Side-chain substitutions in a minibinder against an acyltransferase

The binder covers one face of a helical stretch in an acyltransferase from Gammaproteobacteria, a surface of mostly nonpolar side chains interspersed with polar and charged ones. The binder is an 83-residue minibinder that meets this surface with helices 3, 4 and 5 and the neighbouring loops. All structures and outcomes here are computed predictions about the interface, not measurements.

Target sequence: MARSKPLLTKLRNKARDIVVVVRLSFLTRIYGMKIGEGTIISMKASVDKTNPKGVHIGRYSYVAYGAIVLTHDFINKKHVDTFIGDNVFIGAYAVITPGVSIANNVVIAAGSIVTKSIDESNCIVAGNPAKVIKRDIAIGKYGKKSD

Starting binder sequence: SPEEEESKRKLREFAQQLEDEGVTDRDEARRRAENFVKTLDPEHQRIYQILVNAPDIQALFASWDDAEVVMVYIDILREAAAV

Here is the predicted structure of the unmutated complex.
């Protein structure tokens, strides 16, 4: 029993590594998205393929399942740039609307709808429309608390 | 285009076939993928070549065993089908 757990964990980690690397390479090299090293884009996340060159995501960020990152303003039929910084966690089913900028070291809670830029770092943002709900939190890679 | 949609269907089918057959030899996987890709429209041929030659992908080939490398080929084909 104990011997099988380490092996199973290694196999799962390896399969995850393949998917992460291939997907990141695909989004950056084929679609021209600007995504920093170490960032993880869930297979179930939607990053805007209508205007992929408008997608800017920093290093060591995480875009969770069901999350949506938009760079195309459907109403005004405009392509815009959307910026997500380093160490940002985009929670499950969150929506980043076109043209917003998100500072480094921010956690976007699951289900949040971000309609305006978040210029403040080291915070948690939640709701629809999303607002800062906690401040002065040390946030590291993938939005994890670093204390 | 109809040609590109046909290529996407072919890519999904071939990736599944390669997985179902249980190929574990990286040279066999490479040769089969290269021969198969020639049957696709030019855009999907270019996509495959960009991915397979990417430095980050090549690093996986250099670091991993044959079975793992074949999984990388299968995943590349599936990602290409998403275009």
């Amino acid at each position: 029993m104990a011997r099988s757990k380490p092996l199973l964990t290694k196999l799962r980690n390896k399969a995850r590594d393949i998917v992460v690397v291939v997907r990141l390479s695909f989004l950056t090299r084929i679609y021209g998205m600007k995504i920093g090293e170490g960032t993880i884009i869930s297979m179930k996340a939607s990053v805007d393929k209508t205007n992929p060159k408008g997608v800017h995501i920093g290093r060591y960020s995480y875009v969770a399942y069901g999350a949506i990152v938009l760079t195309h303003d459907f109403i005004n039929k405009k392509h815009v740039d959307t910026f997500i910084g380093d160490n940002v966690f985009i929670g499950a089913y969150a929506v980043i609307t076109p043209g917003v900028s998100i500072a480094n070291n921010v956690v976007i809670a699951a289900g949040s709808i971000v309609t305006k830029s978040i210029d403040e770092s080291n915070c948690i943002v939640a709701g629809n429309p999303a607002k800062v709900i906690k401040r002065d939190i040390a946030i590291g890679k993938y939005g994890k608390k670093s204390d | 285009s109809p040609e590109e949609e046909e290529s996407k269907r072919k890519l999904r089918e071939f990736a599944q076939q390669l997985e179902d057959e249980g190929v574990t030899d990286r040279d066999e996987a490479r040769r089969r993928a290269e021969n198969f890709v020639k049957t696709l429209d030019p855009e999907h041929q270019r996509i495959y070549q960009i991915l397979v030659n990417a430095p980050d992908i090549q690093a996986l080939f250099a670091s991993w065993d044959d079975a793992e490398v074949v999984m990388v080929y299968i995943d590349i084909l599936r990602e290409a089908a998403a275009v």

Every substitution is in the binder, and each mutant is made from and compared with the running best, initially the starting design.

1. Problem: For the D56E mutant, in which direction, if any, does predicted binding move? Solution: Sharply upward. In helix 4, D56 already forms a hydrogen bond to target S25 and a salt bridge with target R29. Glutamate keeps both and also rests against target V21 and S25. Its extra methylene probably lets the acid reach its partners while adding packing. Elsewhere, binder I76 gains contact with target V22, and binder I57 leaves target S25. D56E is carried forward.

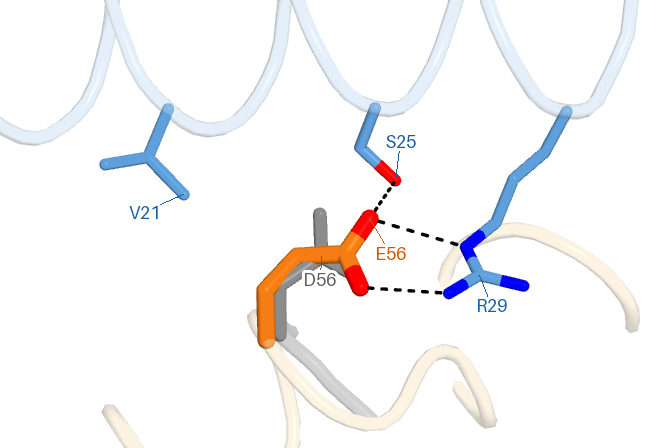
D56E beside target V21, S25 and R29, with the old side chain in gray, the new one in orange and target residues in blue. Each close-up shows one of several predicted models, with close polar atoms joined by dashes; the text counts only contacts that most of the models share.

2. Problem: The M71Y mutant and the running best are predicted to bind about equally. True or false? Solution: True. Tyrosine in helix 5 lies against target A15 and I18, just as methionine does, so the aromatic ring seems to offer this small nonpolar patch nothing extra. The running best keeps M71.

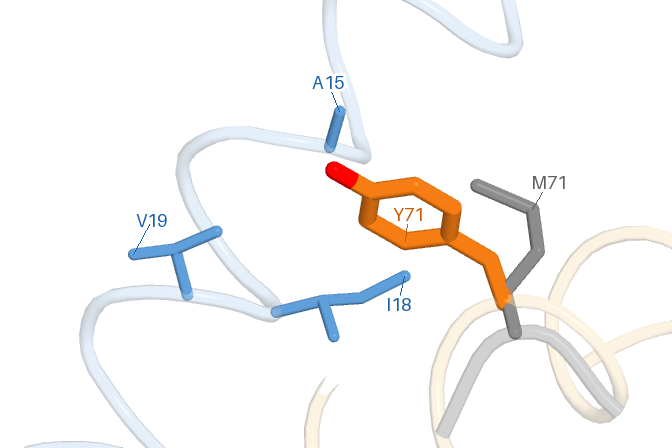
M71Y with target A15, I18 and V19.

3. Problem: At a best estimate, does P55W+D75L strengthen, weaken or preserve binding? Solution: It greatly weakens predicted binding. In the running best, P55 in helix 4 grazes target R29, and D75 in helix 5 meets target I18, V19 and V22. The mutant cannot be placed reliably, so its contacts are unknown. Leucine looks suited to those nonpolar neighbours, and losing proline might disturb the start of helix 4, but neither substitution is tested alone. Both are dropped.

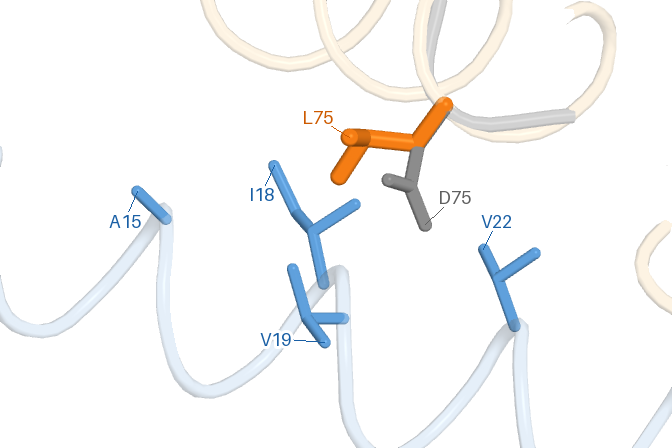
D75L, overlaid on the earlier design's pose, with target A15, I18, V19 and V22.

4. Problem: Is the predicted effect of I50H+L51K on affinity enhancing, neutral or detrimental? Solution: Strongly detrimental. In helix 3, binder I50 sits against target R29 and I30, and binder L51 against target S25 and F26. With both replaced, no dependable bound arrangement emerges. Polar or charged groups probably cover the target's phenylalanine and isoleucine poorly, though the loss cannot be divided between the substitutions. The running best stands.

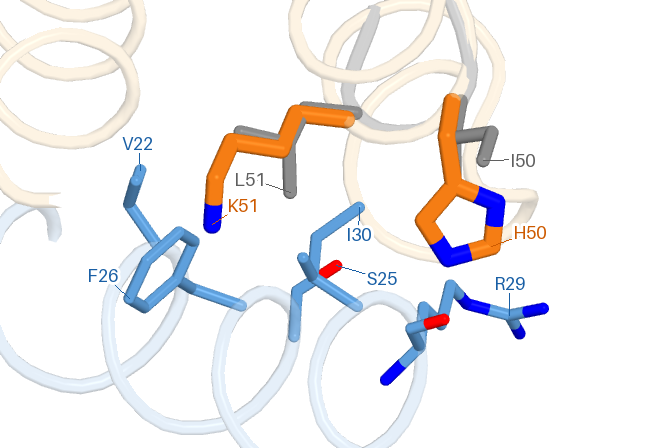
I50H+L51K, overlaid on the earlier design's pose, with target V22, S25, F26, R29 and I30.

5. Problem: Which word fits the predicted binding of D75R+A82E, stronger or weaker? Solution: Stronger. Both positions are in helix 5. R75 contacts target I18, V19 and V22 as the aspartate does, while E82 skims target F26 and Y31, where alanine skims only Y31. Arginine's long hydrocarbon stem may suit that surface better than a short acid, but the contacts hardly change and do not show which substitution helps. Both are carried forward.

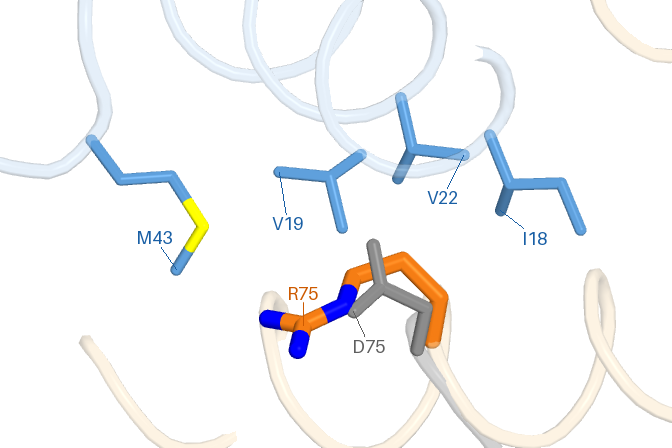
D75R with target I18, V19, V22 and M43.

6. Problem: Which way, if at all, does E56H shift predicted binding? Solution: Steeply downward. Histidine loses the hydrogen bond to target S25 and the salt bridge with target R29, and only brushes target V21 and S25. Binder L51 also loses target I30, and binder A54 loses target R29. A mostly neutral ring appears unable to stand in for the acid beside an arginine. E56 stays.

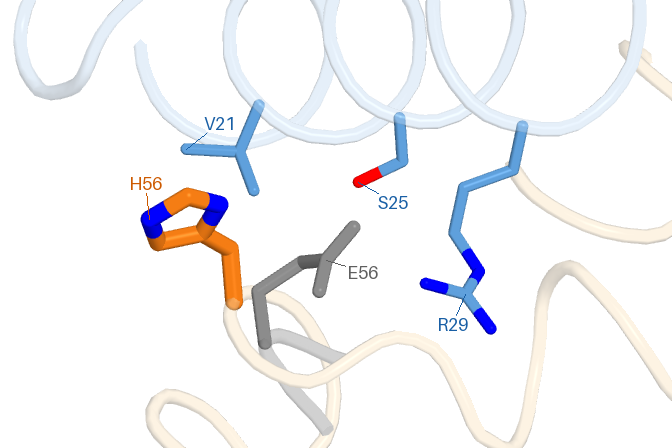
E56H with target V21, S25 and R29.

7. Problem: I50L+M71L leaves predicted binding about the same. True or false? Solution: False; the mutant is predicted to bind worse. L50 keeps target I30 but loses target R29, and L71 keeps target I18 but loses target A15. Both positions remain hydrophobic, which suggests that branching or reach matters too, although either substitution could account for the decline. Neither is kept.

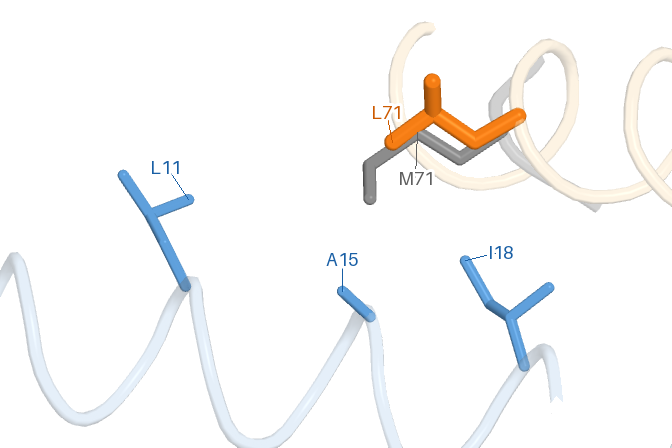
M71L with target L11, A15 and I18.

8. Problem: Would you expect E56D to strengthen, weaken or preserve binding? Solution: It weakens it, by this prediction. Aspartate retains the hydrogen bond to target S25 and the salt bridge with target R29, but gives up the packing against target V21 and S25. Binder I50 also loses target R29. This reversal agrees with the first mutant: with charge unchanged, the longer side chain seems to fit better. E56 is retained.

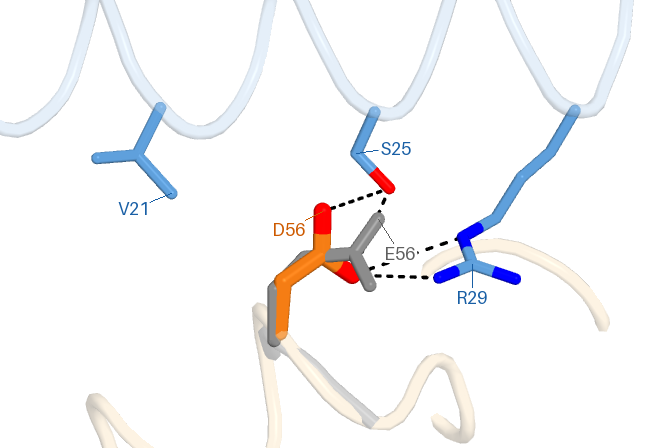
E56D with target V21, S25 and R29.

9. Problem: How would you classify W64L for predicted affinity: enhancing, neutral or detrimental? Solution: Enhancing. From the loop between helices 4 and 5, leucine touches target K14 and I18, as tryptophan does. The differences lie further away: binder E79 gains a salt bridge with target R23 while leaving target V22, and binder R75 leaves target I18. The smaller loop residue may let helix 5 settle differently. W64L joins the running best.

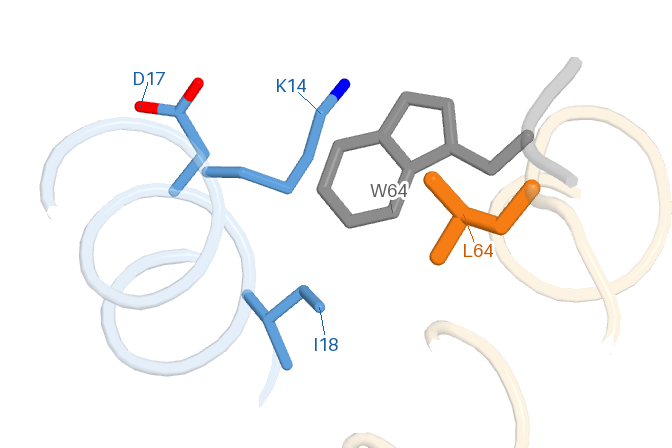
W64L with target K14, D17 and I18.

10. Problem: Is the modelled binding of L60D+E82K stronger or weaker? Solution: Much weaker. L60 in helix 4 covers target V21, which aspartate scarcely reaches. Position 82 stays peripheral, with lysine keeping a faint contact to target F26 and losing the one to target Y31. Trading a nonpolar contact for a charge beside valine is a plausible cause, but the charge reversal near a basic target surface could contribute. Both are discarded.

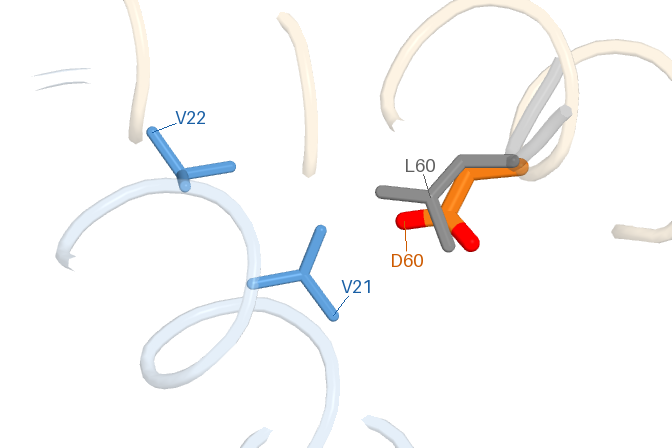
L60D with target V21 and V22.

11. Problem: For A54E, what is the direction of any change in predicted binding? Solution: Downward, by a large margin. A54, in the loop after helix 3, rests on target R29. Glutamate keeps that contact and adds a salt bridge to it. However, binder E56 loses its hydrogen bond to target S25 and its contact with target V21, and binder L51 comes off target S25. The new acid may crowd the existing arrangement, costing more than its bridge supplies. A54 stays.

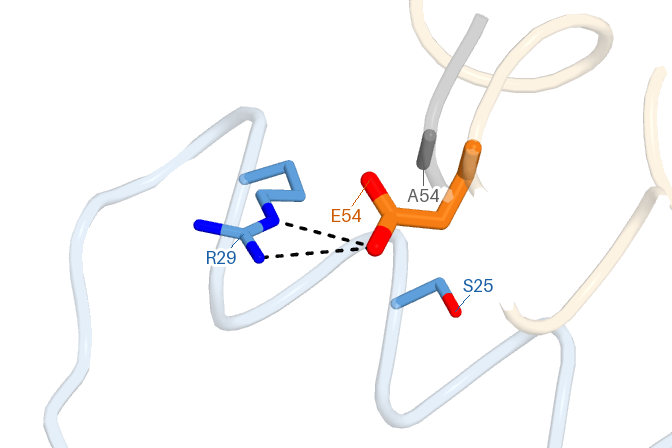
A54E with target S25 and R29.

12. Problem: P55I+L64K roughly matches the running best in predicted binding. True or false? Solution: False; it is predicted to bind far worse. Beforehand, binder P55 lightly touches target R29, and binder L64 lies against target K14 and I18. The mutant's placement is too uncertain to give contacts. The new lysine might be repelled by target K14, but this mutant also removes the proline, as P55W+D75L does, so the cause is unresolved. Neither substitution is kept.

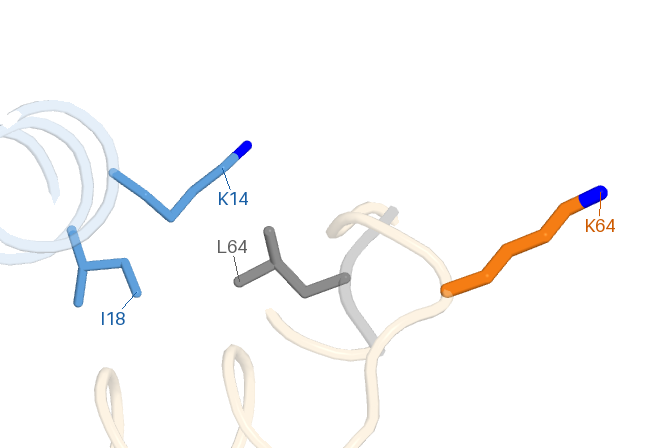
L64K, overlaid on the earlier design's pose, with target K14 and I18.

13. Problem: What is your best estimate for I57R: does it strengthen, weaken or preserve binding? Solution: It weakens it severely, by this prediction. I57 in helix 4 fits against target V22 and S25, and with arginine there the complex has no trustworthy geometry. A long, charged side chain probably cannot be accommodated where a compact nonpolar one meets the middle of the site. I57 is retained.

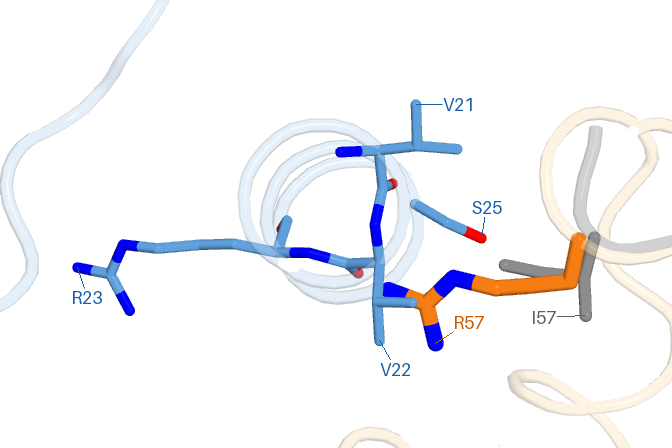
I57R, overlaid on the earlier design's pose, with target V21, V22, R23 and S25.

14. Problem: Is I47L+E56S enhancing, neutral or detrimental for computed affinity? Solution: Highly detrimental. In the running best, I47 in helix 3 touches target I30, and binder E56 engages target V21, S25 and R29. The mutant finds no reliable position on the target. Serine is short and cannot form the salt bridge, which fits the other results at position 56, though a contribution from I47L cannot be excluded. Both are dropped.

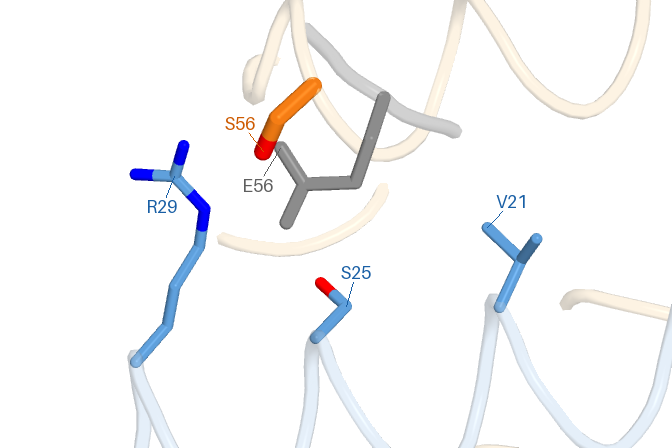
E56S, overlaid on the earlier design's pose, with target V21, S25 and R29.

15. Problem: Stronger or weaker: which describes the predicted binding of L51Y? Solution: Far weaker. Leucine spans target S25, F26 and I30. Tyrosine keeps target F26 and reaches V22, but loses S25 and I30. New contacts from binder E79 to target V22 and binder V83 to target I30 do not compensate. The larger, hydroxyl-bearing ring seems a poor match for the space leucine fills. L51 stays.

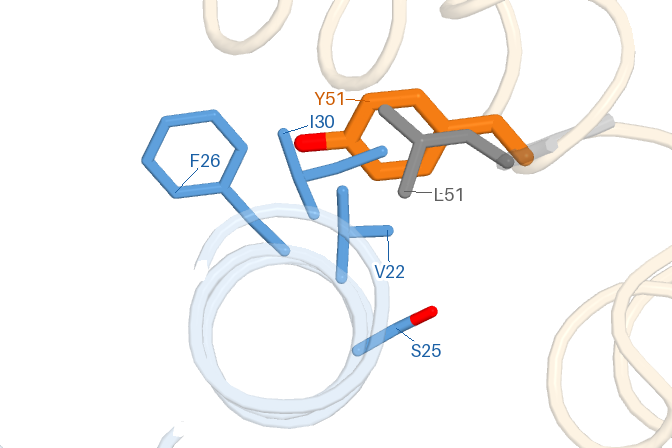
L51Y with target V22, S25, F26 and I30.

16. Problem: In which direction, if any, does I47Y+E79M move predicted binding? Solution: Neither; it stays about level. Y47 touches target I30, as isoleucine does. M79 in helix 5 gives up the salt bridge with target R23, still lies against target R23 and F26, and adds target V22 and M43. Target I30 gains binder V83 and loses binder I50. Added nonpolar contact may offset the lost bridge, or the substitutions may mask each other. The running best is unchanged.

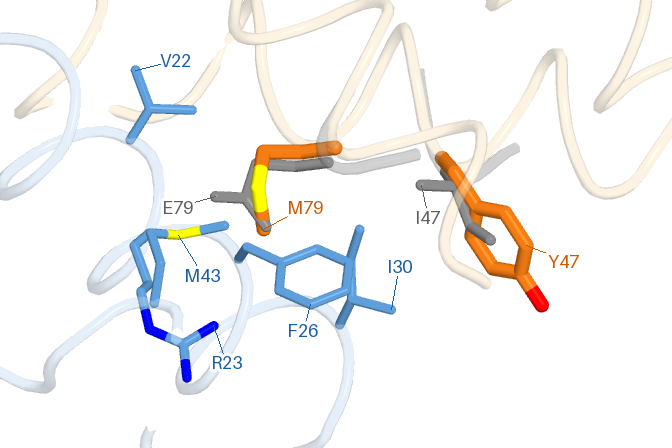
I47Y+E79M with target V22, R23, F26, I30 and M43.

The best design overall carries D56E+W64L+D75R+A82E. It is predicted to bind far better than the starting design, and its interface is modelled with confidence.

Final binder sequence: SPEEEESKRKLREFAQQLEDEGVTDRDEARRRAENFVKTLDPEHQRIYQILVNAPEIQALFASLDDAEVVMVYIRILREAAEV

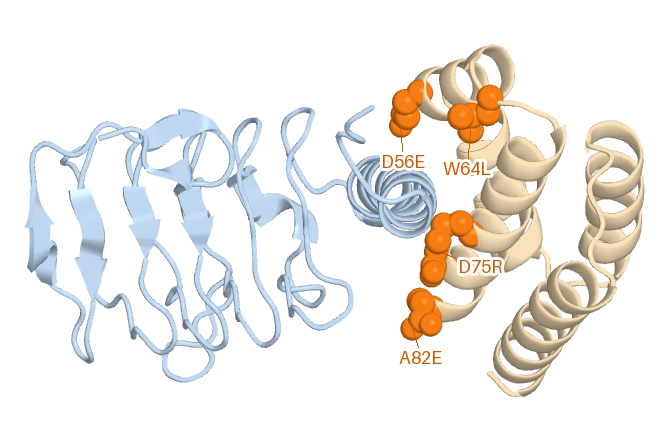
The whole final complex, with the target in pale blue, the binder in pale orange and the side chains that differ from the start as orange spheres.

The predictions favor an acid at binder position 56, paired with target S25 and R29. Glutamate, which also reaches target V21, does better than aspartate and far better than histidine. Around it they favor aliphatic side chains: binder L51 against target F26 and I30, binder I57 against target V22 and, on evidence from paired substitutions only, binder I50 against target I30 and binder L60 against target V21. Small alanine is preferred to glutamate at position 54.

Along the rest of the site, leucine is favored over tryptophan at binder position 64, beside target K14 and I18, while position 71 accepts methionine or tyrosine against target A15 and I18. Binder R75 and E82 are favored as a pair. Positions 47 and 79 appear to allow some freedom, since tyrosine and methionine together do about as well as isoleucine and glutamate.

The predictions argue against charged groups in place of the central nonpolar contacts, a bulky tyrosine at position 51, and an extra salt bridge gained at the expense of neighbouring interactions. They also suggest caution in replacing binder P55, although that residue is never changed alone.